The starting design is a nanobody (VHH) that sits against a DUF2958 domain-containing protein from Spirochaetota, touching it with all three CDRs and part of the framework. Every structure and binding outcome here is a prediction from modeled complexes, not a measurement.

Target sequence: MILLPLEIEEQIPLLYSTENYKPENVSVIIKYFYPCGSATWYVTEYSPADKLFFGFAELLRGEGELGYFSLAELSNFKDKYGIGIERDVNFSGCLLQVILNGKRP

Starting nanobody: QVQLVESGGGLVQPGGSLRLSCVASGFTSSYYTMNWFRQAPGKEREFVAGVRLGYSLEYYADSVKGRFTVSRDDAKNTVYLQMNSLKPEDTGVYYCKRSIYLSSEDLWGQGTQVTVSS

Computed backbone of the complex, before any changes:
């Protein structure tokens, strides 16, 4: 599947551009997930030049953290069955604060 | 690989204050964050606060907002967590972790114990 369609890419704030928002007003634009496990990535910012996201990633349960992750590392992951990372097409967005408080919509 | 060292925990009465320190060294990227976590016995580790180094962008879980403040001293490569108005529910082991790329293999430290009780 296409992880970053152009119309979605155009909606994502540039890296560091959310500094003009109160933290409670930062929006999560994309949810990525590994369908065969619990790993999730919630995206708030993107750099087209660096192909780099900022957001909240939880690779192991209870170890979710704010950080940076690349489009390449998501796109290149394949498990031993050839299953990769997917974009949640049913994700309707949320505030970053919801994620920071422990919810995983 | 970087292991961060937490310190500053202790026993304190409800309503008291503590300041935790997290010493980081060995930058390998211009993109990274420092995250604070806590874990009470029998519970999952949870996010507490985060800061993006090089910028004044700070993030807090609602349970600590208004009571905890992150700050940093770039000259000492140290991030602080100032904890005020402490409650028994804040009891746990507190960890800091640097996040560069999530594919990086940073190790969890031993943490620092915070106990809030009368």
């Amino acid at each position: 599947m296409i992880l970053l369609p152009l119309e979605i890419e155009e909606q994502i704030p540039l890296l560091y551009s959310t500094e003009n928002y109160k933290p409670e007003n930062v929006s999560v634009i994309i949810k990525y997930f590994y369908p065969c496990g619990s790993a999730t990535w919630y995206v708030t910012e993107y750099s087209p030049a660096d192909k780099l996201f900022f957001g909240f990633a939880e690779l192991l349960r209870g170890e979710g953290e704010l950080g940076y992750f690349s489009l390449a590392e998501l796109s290149n992951f394949k498990d031993k069955y050839g299953i990769g990372i997917e974009r949640d097409v049913n994700f309707s967005g949320c505030l970053l604060q919801v994620i920071l408080n422990g919810k995983r919509p | 690989q970087v292991q961060l060292v937490e310190s500053g925990g202790g026993l304190v009465q409800p309503g008291g204050s503590l300041r935790l320190s997290c010493v980081a060294s060995g930058f390998t990227s211009s993109y990274y964050t420092m995250n604070w976590f806590r874990q009470a016995p029998g519970k999952e580790r949870e996010f507490v606060a985060g800061v993006r180094l090089g910028y004044s962008l700070e993030y807090y879980a609602d349970s600590v907002k208004g009571r905890f403040t992150v700050s940093r001293d770039d000259a000492k490569n140290t991030v602080y967590l100032q904890m005020n108005s402490l409650k028994p529910e804040d009891t746990g082991v507190y960890y800091c972790k640097r996040s560069i790329y999530l594919s990086s293999e940073d190790l969890w430290g031993q943490g620092t114990q915070v106990t809030v009780s009368s």

Numbering runs sequentially along each chain, without an antibody scheme. The binder's T33, N35 and S99 hydrogen-bond to the backbone of target strand residue L66. Its R52 forms a salt bridge with target E45, while its F47 and Y59 cover a hydrophobic patch around target L66 and L100. This design is our first lead.

## Positions 35, 58 and 103

Do N35I, E58D and S103A raise predicted binding? They don't; they lower it sharply, and no reliable pose emerges. In the lead, N35 in CDR1 hydrogen-bonds to the target's L66 backbone, which an isoleucine side chain cannot do. Binder E58 and S103 hardly meet the target, so N35I is the likeliest cause, though it is not isolated.

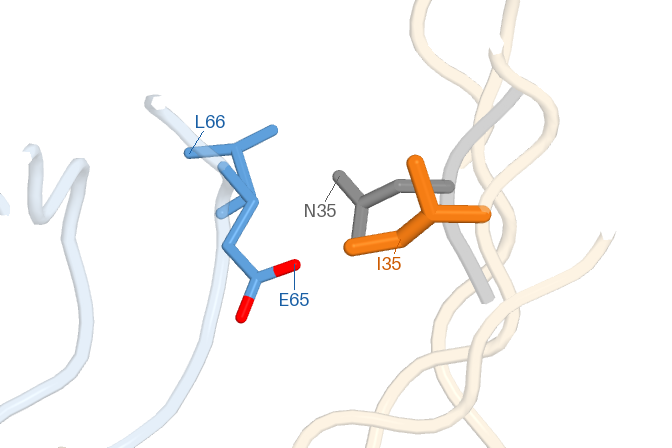
N35I beside target E65 and L66, with the old side chain gray, the new one orange and target residues blue. Throughout, dashed lines are the polar contacts of just the one model drawn; the description keeps to bonds found in a majority of the models.

## Positions 33 and 57

Can you tell me whether T33N with L57Y improves or worsens predicted binding? It worsens it greatly, and the binder cannot be placed with confidence. The lead's T33 rests on target F54, and its L57, in CDR2, on target E19. Both replacements are larger, so crowding is possible.

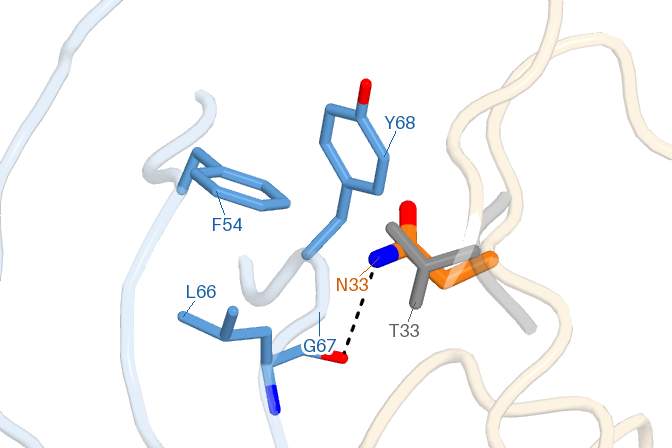
T33N near target F54, L66, G67 and Y68.

## Positions 100 and 101

Suppose I claim that I100L with Y101L, both in CDR3, beats the current lead. Do you agree? You should disagree; it is predicted to bind worse. Binder position 100 only grazes target Y68 either way. At 101, leucine keeps tyrosine's contact with target Y68 but loses L52. Binder W108 also loses its hydrogen bond to target E63.

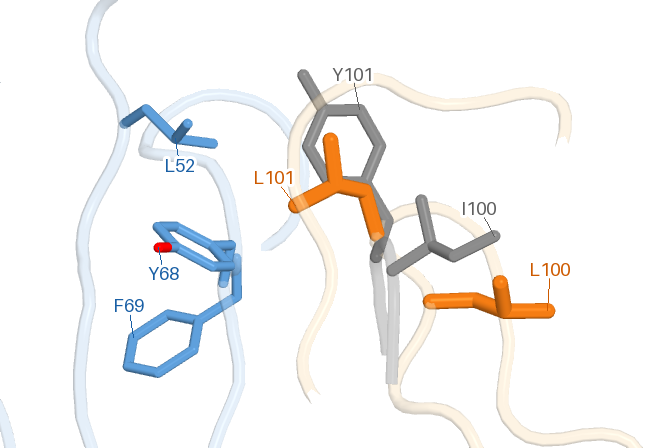
Y101L and I100L near target L52, Y68 and F69.

## Positions 55 and 57

Suppose Y55L and L57E are present in CDR2. Is this a poorer binder? Yes, a much poorer one in the prediction, with no dependable pose. The lead's Y55 lies against target Y16, and its L57 against target E19. A glutamate at 57 would put like charges together, a plausible source of repulsion.

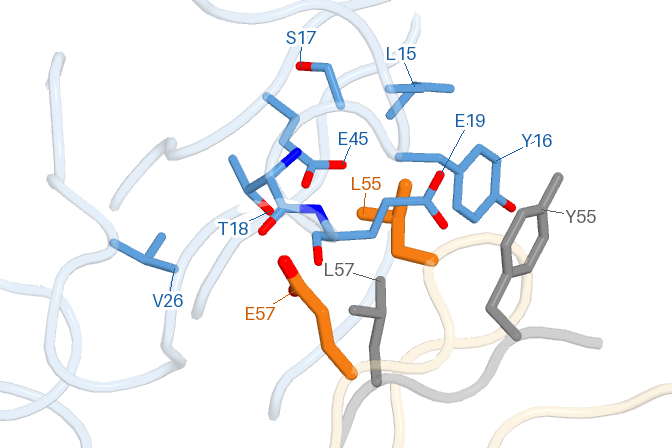
Y55L and L57E laid onto the earlier pose, near target Y16, E19 and E45.

## Positions 32, 33 and 101

Is the mutant with Y32H, T33V and Y101H a poorer binder than the current lead? No, it is predicted to be better, and it becomes the lead. Valine keeps threonine's branched shape at 33, trading the hydrogen bond and the contact with target F54 for packing along target L66, G67 and Y68. A compact nonpolar group seems to suit this strand.

Binder H32 stays peripheral, and H101 gives up tyrosine's packing on target L52 and Y68, only brushing Y68, S70 and E73. No single mutation can take the credit.

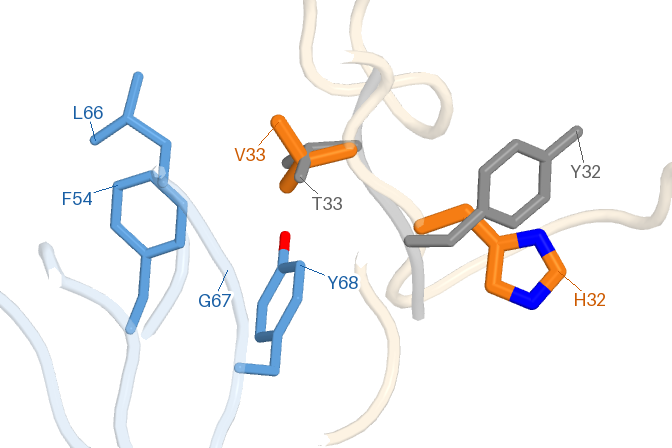
T33V and Y32H beside target F54, L66, G67 and Y68.

## Positions 54 and 55

Do G54K and Y55T raise predicted binding? They do, and both are carried forward. In CDR2, glycine makes no lasting contact, whereas K54 leans on target Y16, and T55 keeps tyrosine's contact with that same ring. The added packing may outweigh the contact lost between binder Y31 and target L15.

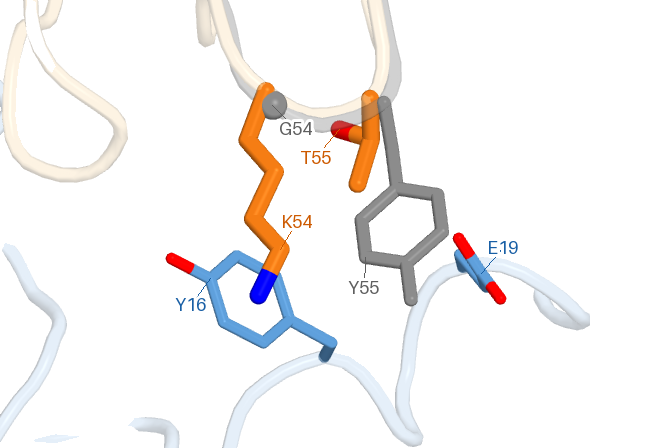
Y55T and G54K near target Y16 and E19.

## Positions 52 and 54

Does R52I with K54G improve or worsen predicted binding? It worsens it severely, leaving no trustworthy pose. The lead's R52 packs against target Y16 and F54, pairs with E45 and hydrogen-bonds to Y68. Isoleucine has neither the charge nor the reach. Earlier leads dock well with glycine at 54, which points to the arginine as the greater loss.

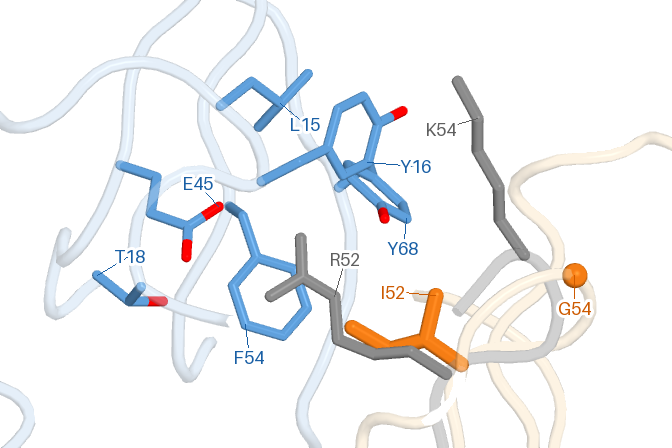
R52I and K54G near target Y16, E45, F54 and Y68.

## Positions 35 and 57

Would you agree that N35Y with L57F binds better than the current lead? The prediction disagrees; it binds far worse. Binder Y35 still hydrogen-bonds to the target's L66 backbone but no longer packs on that residue, and F57 touches target E19 as leucine does. The pose shifts, and binder V33 leaves target L66, G67 and Y68 for F54. The rings may be too bulky for the original fit.

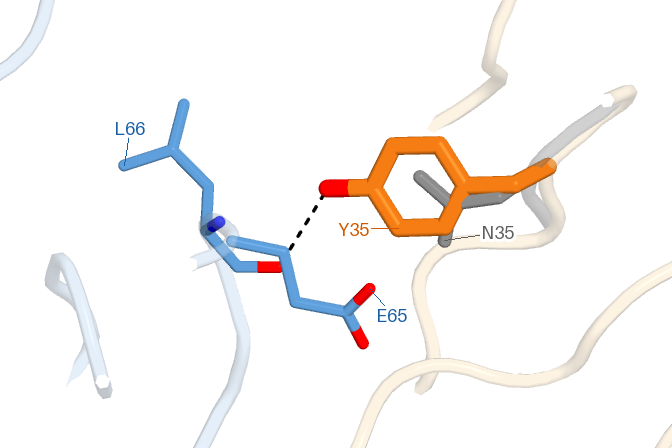
N35Y beside target E65 and L66, with the old binder laid onto the new pose.

## Positions 57 and 103

Suppose we introduce L57S and S103H. Does predicted binding suffer? No, it improves, and this mutant becomes the current lead. Where leucine only packs on target E19, serine donates a hydrogen bond, and binder R52 gains a salt bridge to the same glutamate. A small hydroxyl plausibly suits this acid and leaves the arginine room. Neither residue at binder position 103 holds a contact, although an indirect effect remains possible.

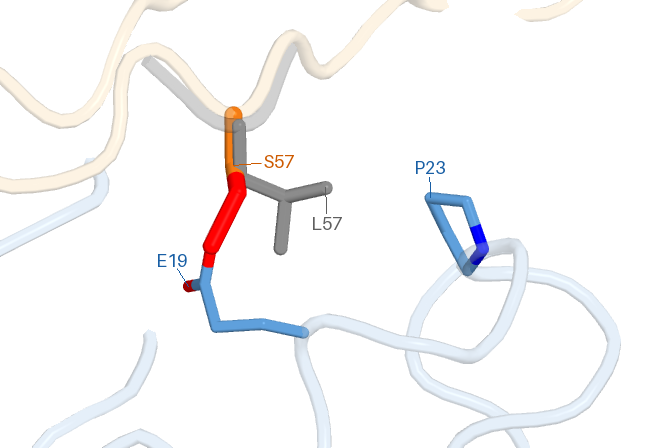
L57S near target E19 and P23.

## Positions 31, 35 and 54

Is the mutant with Y31K, N35Q and K54P a poorer binder than the current lead? Yes, far poorer by prediction. Lysine at 31 loses tyrosine's hydrogen bond to target D50 and its packing on L52. Binder Q35 and P54 keep their predecessors' contacts, yet V33 slips off target G67 and Y68. The longer glutamine or the rigid proline may disturb the fit.

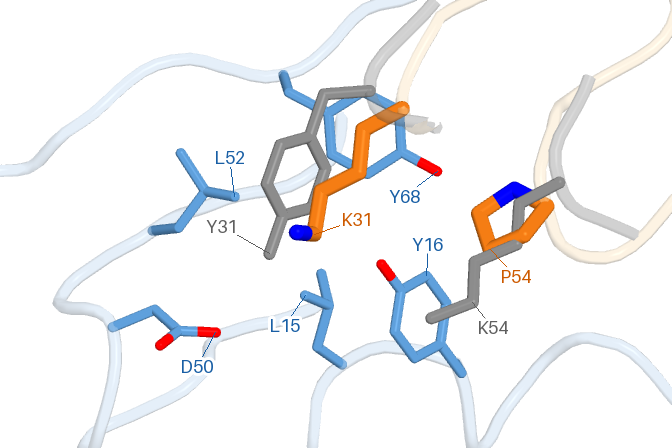
Y31K and K54P near target Y16, D50, L52 and Y68.

## Positions 30, 35 and 99

Do S30T, N35I and S99A raise predicted binding? They don't; it falls steeply. Binder position 30 loses only glancing contacts. I35 and A99 still touch target E65, but both hydrogen bonds to the target's L66 backbone vanish. Leaving that backbone without its polar partners probably costs more than packing can repay.

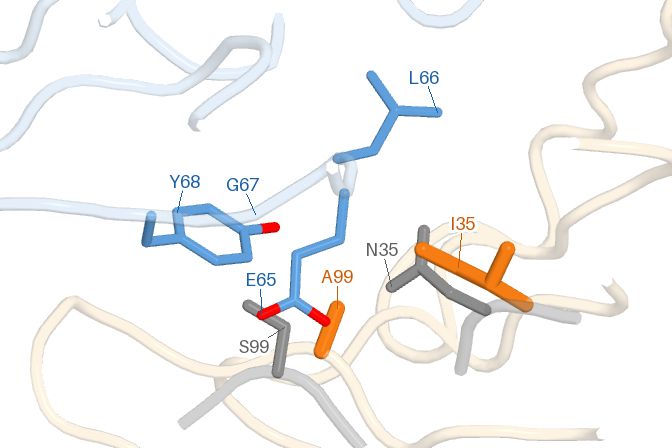
S99A and N35I along target E65, L66, G67 and Y68.

## Positions 52, 59 and 98

Do R52G, Y59W and R98Y improve or worsen predicted binding? They worsen it drastically, and the pose becomes uncertain. Glycine removes binder R52's salt bridges to target E19 and E45. The lead's Y59 hydrogen-bonds to target E19 and nestles among P23, F54, L66, L96 and L100, where tryptophan may not fit. Binder R98 scarcely reaches the target.

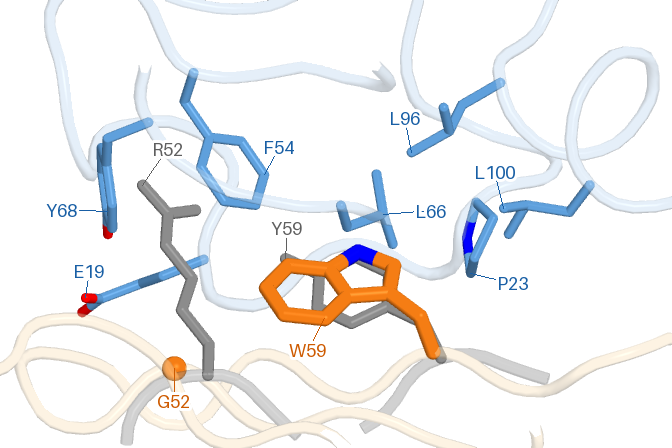
Y59W and R52G near target E19, F54, L66, L96 and L100.

## Positions 30 and 55

Say I claim that S30R with T55I outdoes the current lead. Agree or disagree? Disagree; its predicted binding is weaker. Binder position 30 remains marginal. In the current lead, T55 hydrogen-bonds to target E19; isoleucine keeps the packing on Y16 and E19 but cannot make that bond. Binder R52 loses its bridge to E19 too, suggesting that these polar contacts support one another.

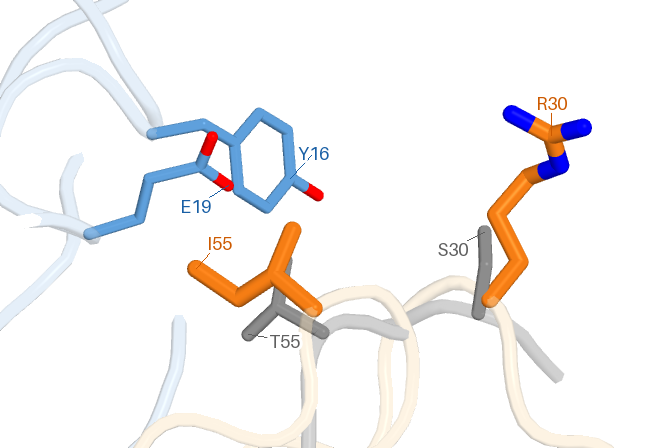
T55I and S30R near target Y16 and E19.

## Positions 30 and 31

Suppose CDR1 carries S30T and Y31W. Does it become a poorer binder? No, it is predicted to be about as good, and the lead stays. Neither new residue holds a contact, so tyrosine's hydrogen bond to target D50 and its packing on L52 and Y68 disappear at little apparent cost. This edge of the interface seems forgiving.

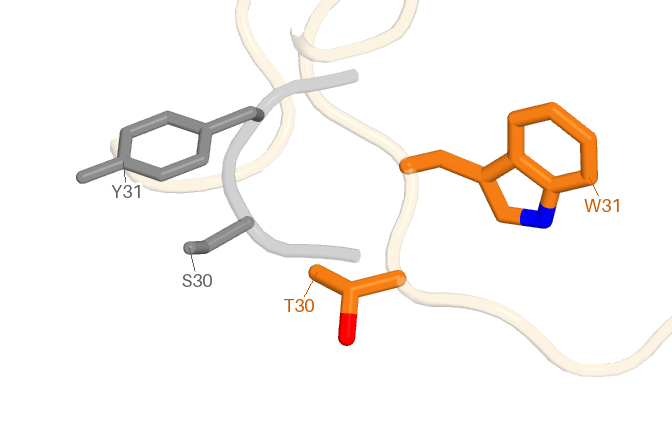
Y31W and S30T, with the old binder laid onto the new pose and no target residue near enough to draw.

## Positions 52, 54 and 101

Is the mutant with R52I, K54N and H101I a poorer binder than the current lead? Yes, it is expected to be much poorer. The pose shifts, with binder I52 on target P23 and L66, and N54 leaving target Y16 to hydrogen-bond with N20. Binder position 101 exchanges packing on target E73 for a backbone bond to Y68. These contacts apparently cannot replace arginine's salt bridges.

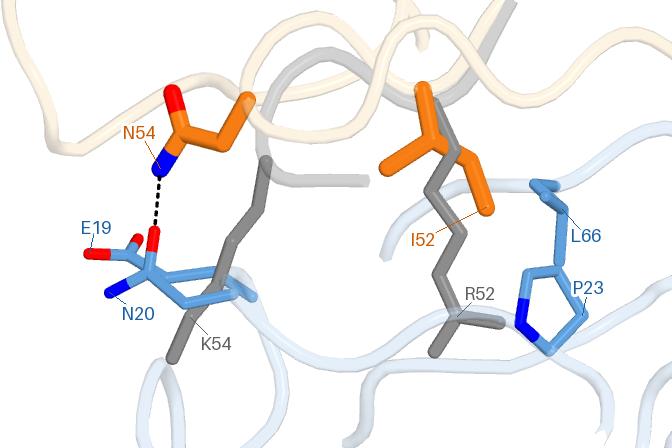
R52I and K54N near target E19, N20, P23 and L66, with the old binder laid onto the new pose.

## Positions 52 and 101

Does R52V with H101Y raise predicted binding? It doesn't; it lowers it greatly. Valine keeps only the contact with target F54, and binder T55 and S57 lose their hydrogen bonds to target E19. Tyrosine at 101 touches target L52 instead of E73, as in the starting design, so the missing arginine is the stronger suspect.

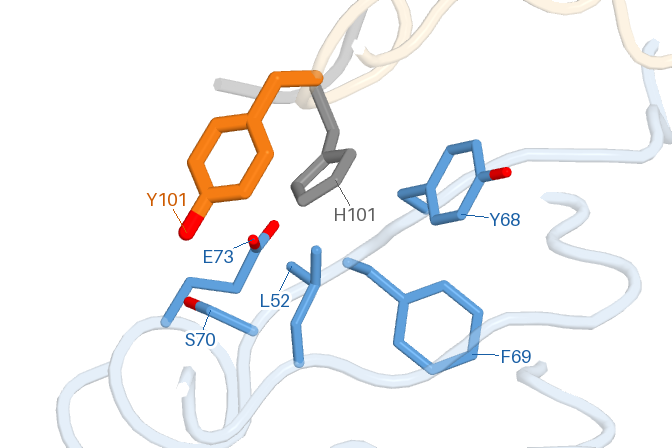
H101Y near target L52, Y68, S70 and E73.

## Positions 35 and 52

Can you tell me whether N35L with R52M improves or worsens predicted binding? It worsens it heavily, with no convincing pose. Both replacements roughly preserve size, but leucine cannot hydrogen-bond to the target's L66 backbone, and methionine cannot pair with its E19 or E45. Shape alone appears insufficient.

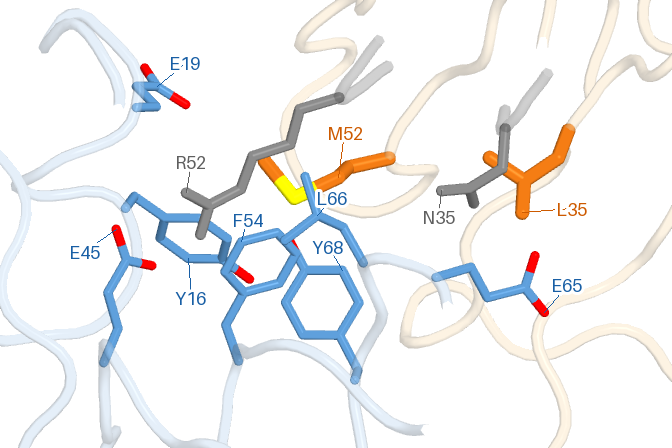
R52M and N35L near target E19, E45, E65 and L66.

## Positions 33 and 52

Would you agree that V33T with R52I binds better than the current lead? The prediction says far worse. Binder T33 regains its hydrogen bond to the target's L66 backbone, while I52 packs on target F54 and Y68 without any salt bridge. Since threonine serves adequately in the starting design, R52I probably does most of the damage.

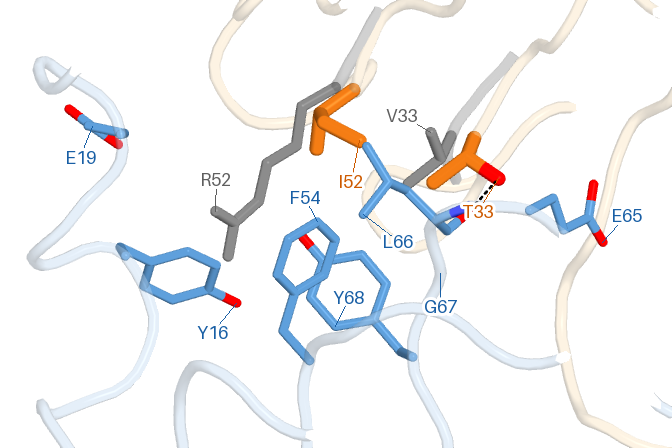
R52I and V33T near target E19, F54, L66 and Y68.

## What this target wants

The best design carries Y32H, T33V, G54K, Y55T, L57S, Y101H and S103H. It has a confidently modeled interface and is predicted to bind far better than the start.

Final nanobody: QVQLVESGGGLVQPGGSLRLSCVASGFTSSYHVMNWFRQAPGKEREFVAGVRLKTSSEYYADSVKGRFTVSRDDAKNTVYLQMNSLKPEDTGVYYCKRSIHLHSEDLWGQGTQVTVSS

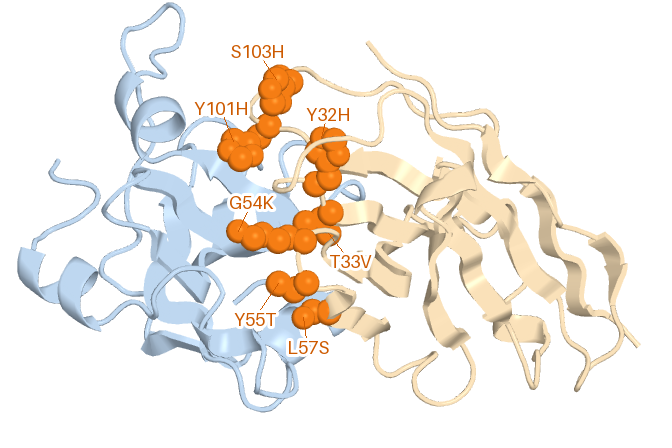
The final complex, with the target pale blue, the binder pale orange and the side chains that differ from the start as orange spheres.

The predictions favor arginine at binder position 52, bridging target E19 and E45, with the small hydroxyls of T55 and S57 also bonding to E19. Along the target's strand from E65 to Y68, they favor a compact valine at 33 and hydrogen bonds to the backbone from N35 and S99. Every mutant replacing R52 or N35 fares far worse, though always alongside other mutations.

The favored design also keeps binder F47 and Y59 on the hydrophobic patch, K54 on target Y16, and salt bridges from binder E44 and K97 to target R61 and E65. Of these, F47, E44 and K97 are never varied. Binder positions 30 and 31 look more tolerant. The predictions argue against uncharged replacements at 52, larger or nonpolar residues at 35, purely nonpolar ones at 55, and bulk or negative charge at 57.